Interviewer: How does the starting design, a 69-residue minibinder, sit on its target, pyridoxamine 5'-phosphate oxidase from Halobacteria?

Target: MNVVENTLGVKIDEFLSRRLFCFLAQQSDGGPRLSPLWFLWEEGVLWNVARLSGRSYPERVREYPRSAVAVVDFDPDTGRVEHVGMRGDATLEPYNEARAGRLFERYLGTDRSDWPAMFTELDTDNYRLVAFEPETAVARDQSYPAPTTPK

Starting design: MNEEELTPNEKFILELIRSMARQKGPGSLEELRNLVLEFLDNVVSEEAAEAGAQFFKDHAEDIRRRFFS

This is the structural model for those sequences.
């Protein structure tokens, strides 16, 4: 991964360890598509969970592997604006229970008895992983002083 | 809305709405709804997306006041 610019004051790996959404941008026959997803950043690969049934997001990976990913940490109460934009290629991978488990634990916690029921007993035959391999990254801190007036 | 009376799935949907609204920045209720439902459908299940849609119907005014006043 070529880091074209980093003004965050931290390594990109640290920023991508925060519990944020990523936004995956894809080409499609109907124009650009943007998908909000949870992600896991492991060893230079950004992983997403993809449900296959009737949806076009994983099909777009097969047809249009060239993708972009943005991760934004925005807090208007403090004026924090930090973001990473990445461009690279995505591939569709078999569902790996260990990797998907680490992804879900990152957002839902390590005690799986606390997970919402909608995340339990997934039919893994209907799921894949998307592996996004960034070629380039731009990371910027564009934070501004927030107003001091009461909200 | 009384958050203590929400089911565990509804509590998760509300937290998802909060997280998505914070990170997407200014927008409309319809845009927030579409992003939340897209997440549920892509990552969880069709049933989860239907539950999310119902949650927006049941609590539209509260969501609007909380995030779009």

Designer: All structures and binding effects here come from computation, not measurement. The binder leans mainly on its first two helices. In helix 1, Phe12 lies against the target's Trp38, Pro116, Met118 and Phe119, while Leu16, Ser19, Met20 and Gln23 gather around the target's Phe21. In helix 2, Phe39 covers the target's Phe21, Pro36, Leu37 and Trp38, and Val44 meets its Met118 and Phe119. The binder's Asp41 and Asn42 hydrogen-bond to the target's Arg51.

Interviewer: Taking this as the baseline, what happens with p.Leu16Ile, p.Asp41Gly and p.Glu46Asp?

Designer: Predicted affinity is higher, and this variant becomes the baseline. Ile16 reaches the target's Trp38 as well as Phe21. Gly41 gives up a salt bridge to the target's Arg51 but keeps its backbone hydrogen bond. In helix 3, Asp46 takes over that bridge, where glutamate only grazed the arginine. No single substitution can be credited.

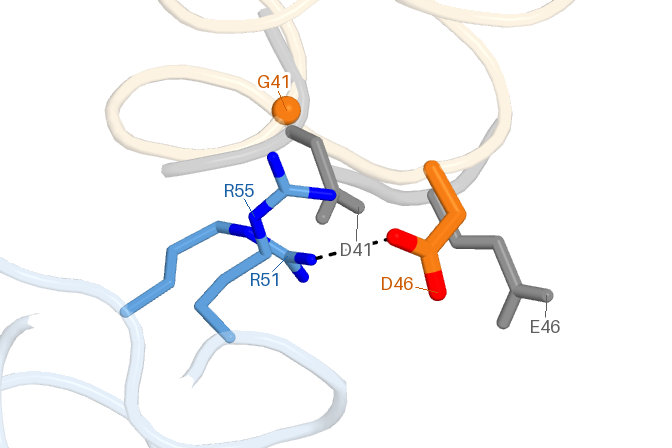
The p.Asp41Gly and p.Glu46Asp substitutions near Arg51 and Arg55, with old side chains gray, new ones orange and target residues blue. These views use one predicted model apiece and draw its polar contacts as dashes; the text counts only contacts that most of the models share.

Interviewer: What about p.Val44Asp?

Designer: It is predicted to be strongly deleterious. Aspartate still touches the target's Met118 and gains a backbone hydrogen bond to Arg51, but loses valine's contact with Phe119 and backbone bond to Tyr127. A charge is probably costly against this greasy patch.

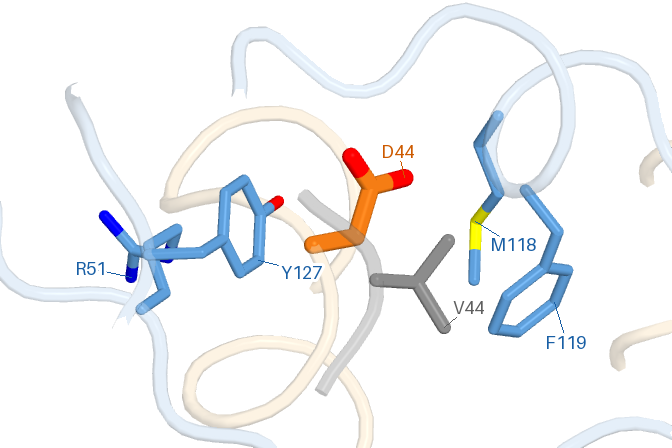
The p.Val44Asp substitution with the target's Arg51, Met118, Phe119 and Tyr127.

Interviewer: And p.Ile16Tyr, in helix 1?

Designer: That variant is far less likely to bind, by the model, and has no reliable placement. Isoleucine fits against the target's Phe21 and Trp38, where a phenol ring may be too bulky.

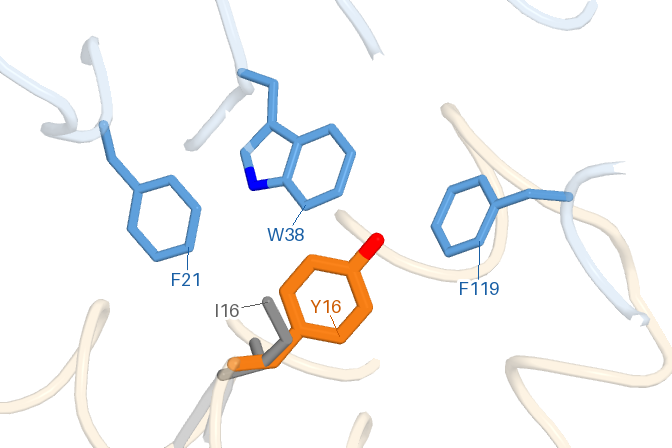
The p.Ile16Tyr substitution with the target's Phe21, Trp38 and Phe119.

Interviewer: How does p.Phe39Ala fare?

Designer: It is expected to reduce affinity sharply, and the binder's position becomes uncertain. A methyl group presumably cannot fill the space the ring occupies over the target's Phe21, Pro36, Leu37 and Trp38.

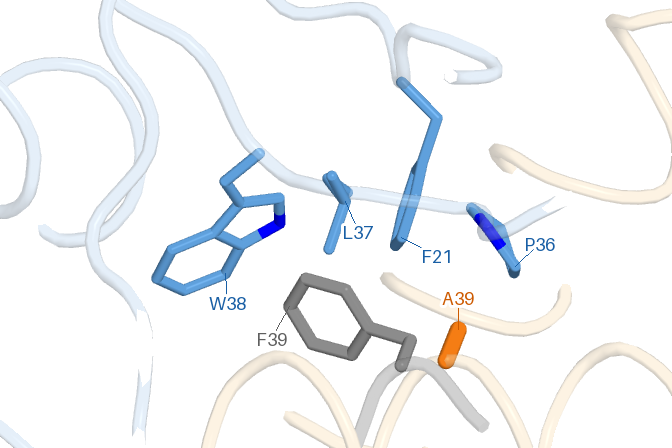
The p.Phe39Ala substitution with the target's Phe21, Pro36, Leu37 and Trp38.

Interviewer: What follows from combining p.Phe12Tyr, p.Arg22Glu and p.Gln23Glu?

Designer: Predicted affinity is much lower, with no dependable arrangement to inspect. Tyr12 brings a hydroxyl to a nonpolar pocket. Glu22 puts an acid where arginine paired with the target's Asp75, and Glu23 lacks the amide that bonded to the target's backbone at Phe21 and Val72. Any of these could be responsible.

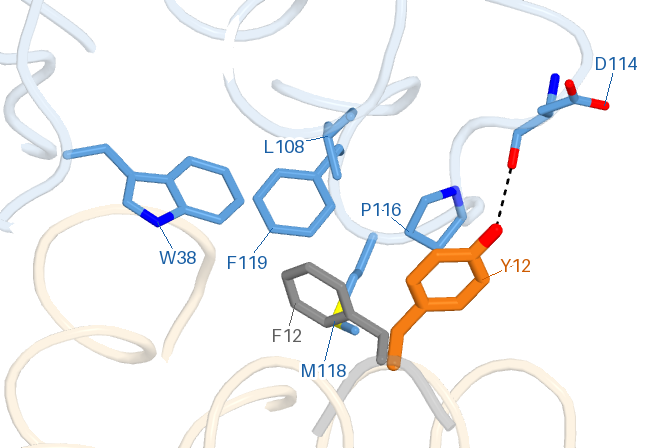
The p.Phe12Tyr substitution among the target's Trp38, Leu108, Pro116, Met118 and Phe119.

Interviewer: And p.Phe12Thr with p.Arg22Glu and p.Asn42Ser?

Designer: The combination is predicted to be highly deleterious. Of phenylalanine's partners on the target, little Thr12 keeps only Pro116. Glu22 loses the bridge to the target's Asp75. Ser42 retains the backbone bond to the target's Arg51 but no longer hydrogen-bonds to Arg55. These losses cannot be weighed separately.

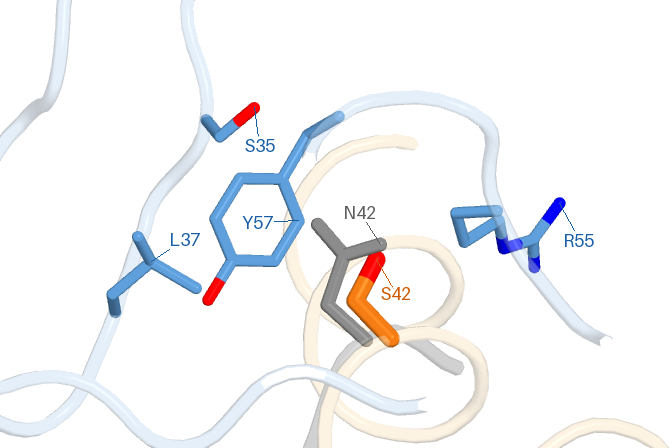
The p.Asn42Ser substitution with the target's Ser35, Leu37, Arg55 and Tyr57.

Interviewer: What do p.Ser19Thr, p.Leu40Phe and p.Ala49Arg do?

Designer: Together they are expected to enhance affinity, and all join the baseline. Thr19 rests on the target's Phe21, as serine did. Phe40 reaches the target's Met118, whereas leucine had no consistent partner. Arg49, in helix 3, comes near the target's Arg55, a normally unfavorable meeting of like charges. Added nonpolar contact may outweigh that, though no variant isolates it.

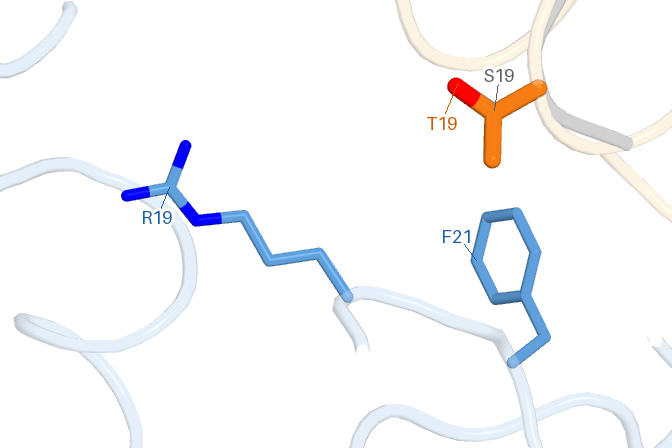
The p.Ser19Thr substitution with the target's Arg19 and Phe21.

Interviewer: What about p.Asp46Glu, which restores the starting residue?

Designer: By the model, this variant is more likely to bind, so it becomes the baseline. Both acids form a salt bridge with the target's Arg51, so the contacts do not explain the gain. Glutamate's longer reach may suit the present surroundings.

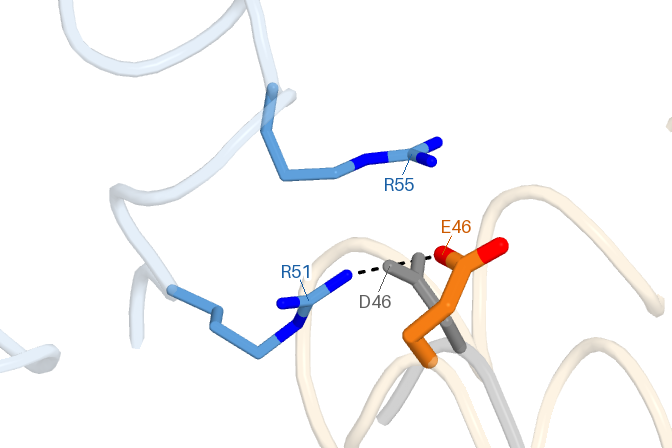
The p.Asp46Glu substitution with the target's Arg51 and Arg55.

Interviewer: How do p.Gln23Leu, p.Phe39Asn and p.Gly41Glu work together?

Designer: They are expected to reduce affinity greatly, leaving the docking unresolved. Leu23 cannot make glutamine's side-chain hydrogen bonds, Asn39 puts a small polar group where a ring lay on nonpolar surface, and Glu41 adds bulk beside the target's Arg51. The blame cannot be divided.

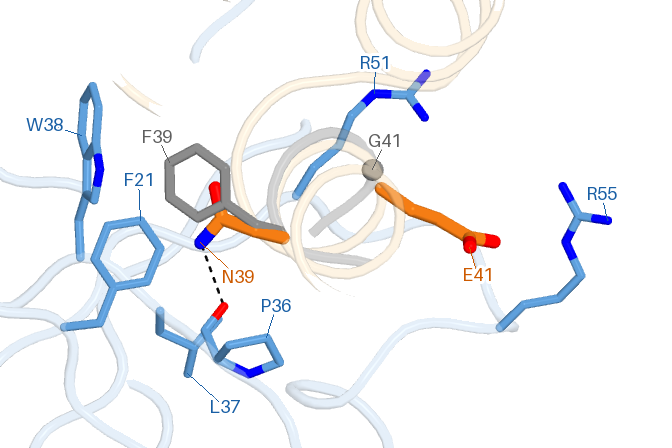
The p.Phe39Asn and p.Gly41Glu substitutions with the target's Phe21, Pro36, Trp38, Arg51 and Arg55.

Interviewer: And p.Phe39Ile alone?

Designer: Predicted affinity is far lower, and no convincing complex emerges. Isoleucine is hydrophobic too, so shape seems to matter: a branched chain may not span the target's Phe21 and Trp38 as a flat ring does.

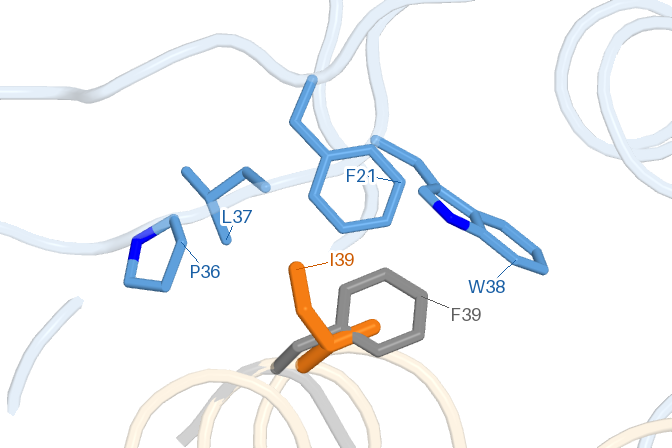
The p.Phe39Ile substitution with the target's Phe21, Pro36, Leu37 and Trp38.

Interviewer: What happens with p.Phe39Met, p.Val44Ile and p.Glu46Asn?

Designer: The model makes binding much less likely and cannot place the binder with confidence. Met39 replaces the ring with a flexible chain, Ile44 adds bulk by the target's Met118 and Phe119, and Asn46 has no charge to offer its Arg51. Losing the ring fits the earlier results but is not isolated here.

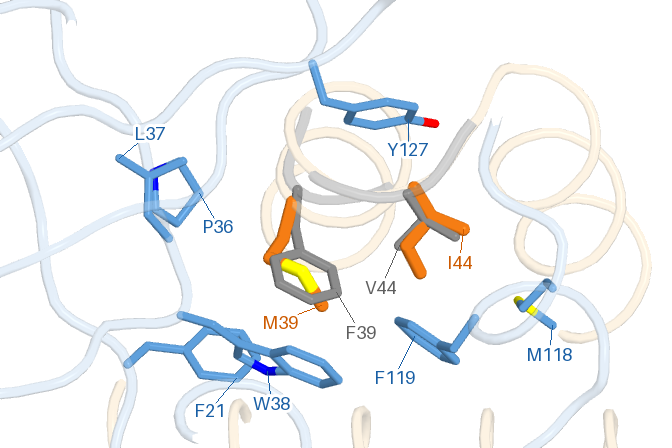
The p.Val44Ile and p.Phe39Met substitutions with the target's Phe21, Trp38, Met118, Phe119 and Tyr127.

Interviewer: What does p.Gln23His do?

Designer: It is predicted to be severely deleterious. Histidine keeps the packing on the target's Leu20 and Phe21, adds Phe23, and still bonds to the Val72 backbone, but loses the bond to the Phe21 backbone. The binder's Glu38 and Asn42 also let go of the target's Arg55. Glutamine's amide probably offers a geometry the ring cannot copy.

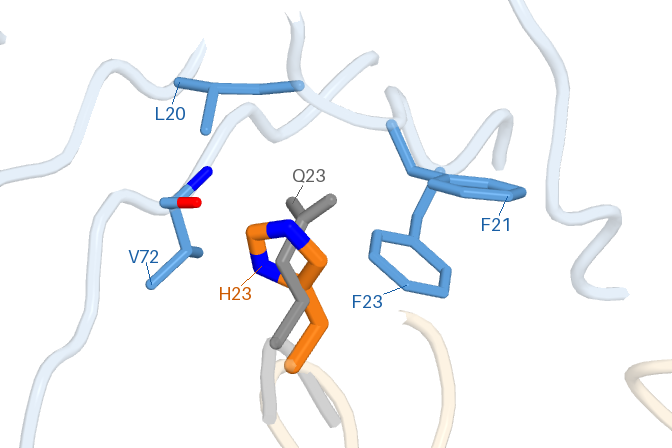
The p.Gln23His substitution with the target's Leu20, Phe21, Phe23 and Val72.

Interviewer: And p.Phe12Leu, p.Gln23Val and p.Phe39His?

Designer: That variant has much lower predicted affinity and no trustworthy orientation. Leu12 offers less surface to the pocket by the target's Trp38, Val23 lacks the hydrogen-bonding amide, and His39 is smaller and more polar than phenylalanine. Each could contribute.

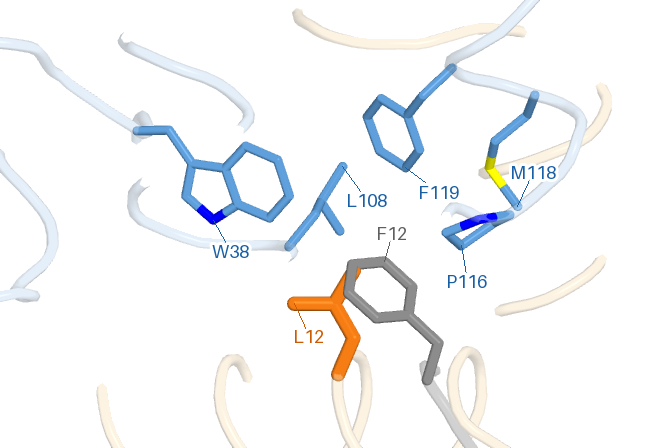
The p.Phe12Leu substitution with the target's Trp38, Leu108, Pro116, Met118 and Phe119.

Interviewer: How about p.Thr19Ile, p.Met20Tyr and p.Glu46Pro?

Designer: A large reduction in affinity is expected, and how the chains meet is unclear. Ile19 and Tyr20 may crowd the target's Phe21, where threonine and flexible methionine fit. Pro46 removes the acid that paired with the target's Arg51 and constrains the backbone. Which matters most is unknown.

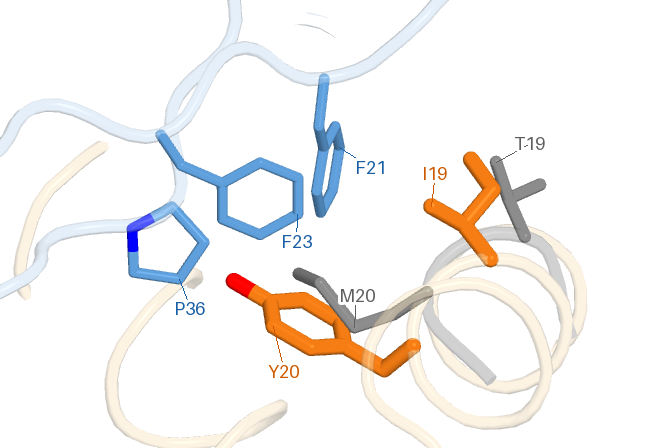
The p.Met20Tyr and p.Thr19Ile substitutions with the target's Phe21, Phe23 and Pro36.

Interviewer: What about p.Glu46Thr by itself?

Designer: Predicted affinity is lower. The salt bridge to the target's Arg51 becomes a hydrogen bond, and the binder's Glu38 and Asn42 lose their links to the target's Arg55. This suggests that charge matters at position 46.

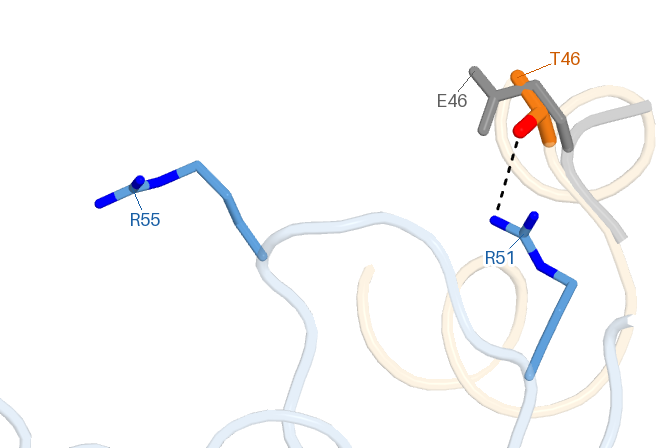
The p.Glu46Thr substitution with the target's Arg51 and Arg55.

Interviewer: What comes of p.Asn42Tyr, p.Val44Thr and p.Glu46Asn?

Designer: This variant is far less likely to bind, by the model. Tyr42 spreads onto the target's Ser35, Leu37 and Ser56 but drops the hydrogen bond to Arg55. Thr44 keeps valine's contacts while bringing a hydroxyl to nonpolar surface. Asn46 trades the salt bridge with the target's Arg51 for a hydrogen bond. The extra packing apparently cannot offset the combined costs.

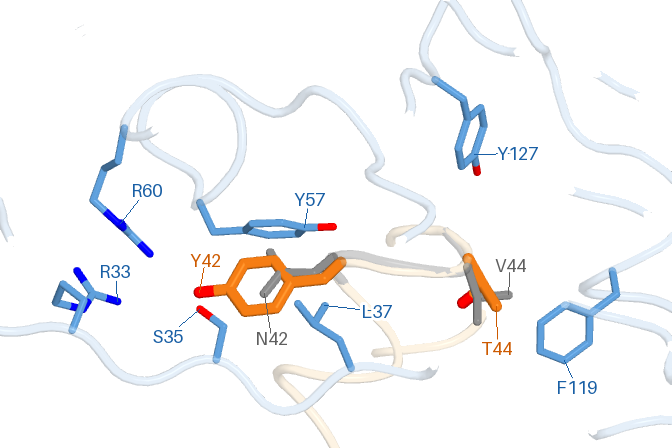
The p.Asn42Tyr and p.Val44Thr substitutions with the target's Ser35, Leu37, Tyr57, Phe119 and Tyr127.

Interviewer: And p.Val43Ile, in helix 2?

Designer: It is predicted to be deleterious. Isoleucine settles against the target's Leu37 and Val49, which valine only brushes, while the binder's Arg22 loses its bridge to the target's Asp77. The local contacts do not explain the decline, though the added bulk might shift the binder.

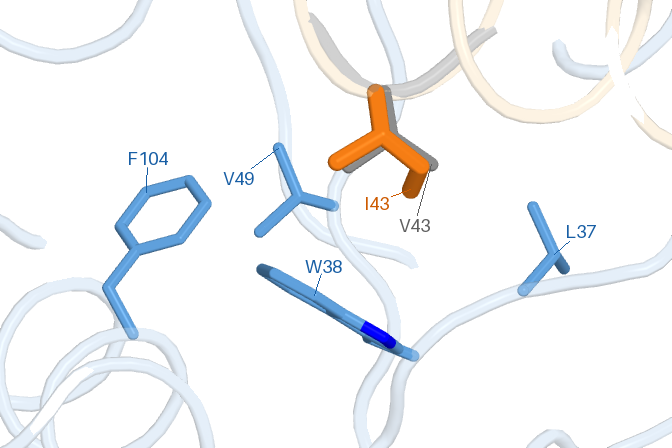
The p.Val43Ile substitution with the target's Leu37, Trp38, Val49 and Phe104.

Interviewer: Which design comes out best overall?

Designer: The baseline reached with p.Asp46Glu. Relative to the start, it carries p.Leu16Ile, p.Ser19Thr, p.Leu40Phe, p.Asp41Gly and p.Ala49Arg. Its predicted affinity is much higher, and its interface is modelled with confidence.

Final design: MNEEELTPNEKFILEIIRTMARQKGPGSLEELRNLVLEFFGNVVSEEAREAGAQFFKDHAEDIRRRFFS

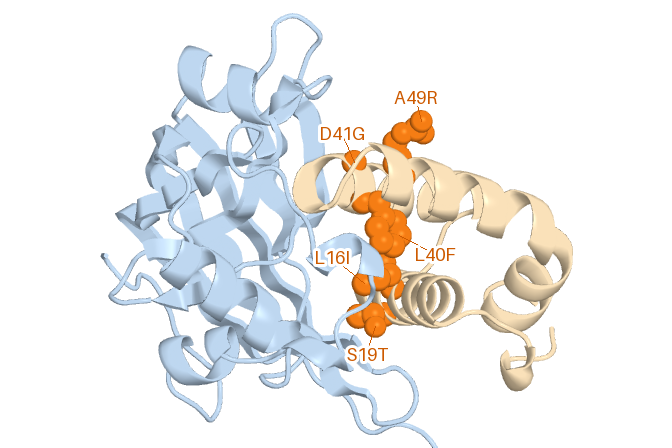
The final complex, with the target pale blue, the binder pale orange and side chains that differ from the start as orange spheres.

Interviewer: So what does this target want from a binder?

Designer: The predictions favor well-fitted nonpolar side chains over the target's Phe21, Trp38, Met118 and Phe119. The clearest case is the binder's Phe39, where neither alanine nor isoleucine serves. They also favor a compact aliphatic residue at 16, valine at 43 and 44, and probably Phe12, although that is only changed alongside other positions. Thr19, Phe40 and Gly41 belong to favored combinations, with their individual worth unknown.

Around that core, the predictions favor Gln23 bonding to the target's backbone and Glu46 pairing with its Arg51. The best design also keeps Met20 against the target's Phe21, Arg22 beside its Asp75 and Asp77, and Glu38 and Asn42 on its Arg55. The changes to avoid are extra bulk at binder positions 16 and 43, a charge at 44, and loss of the ring at 39, the amide at 23 or the acid at 46.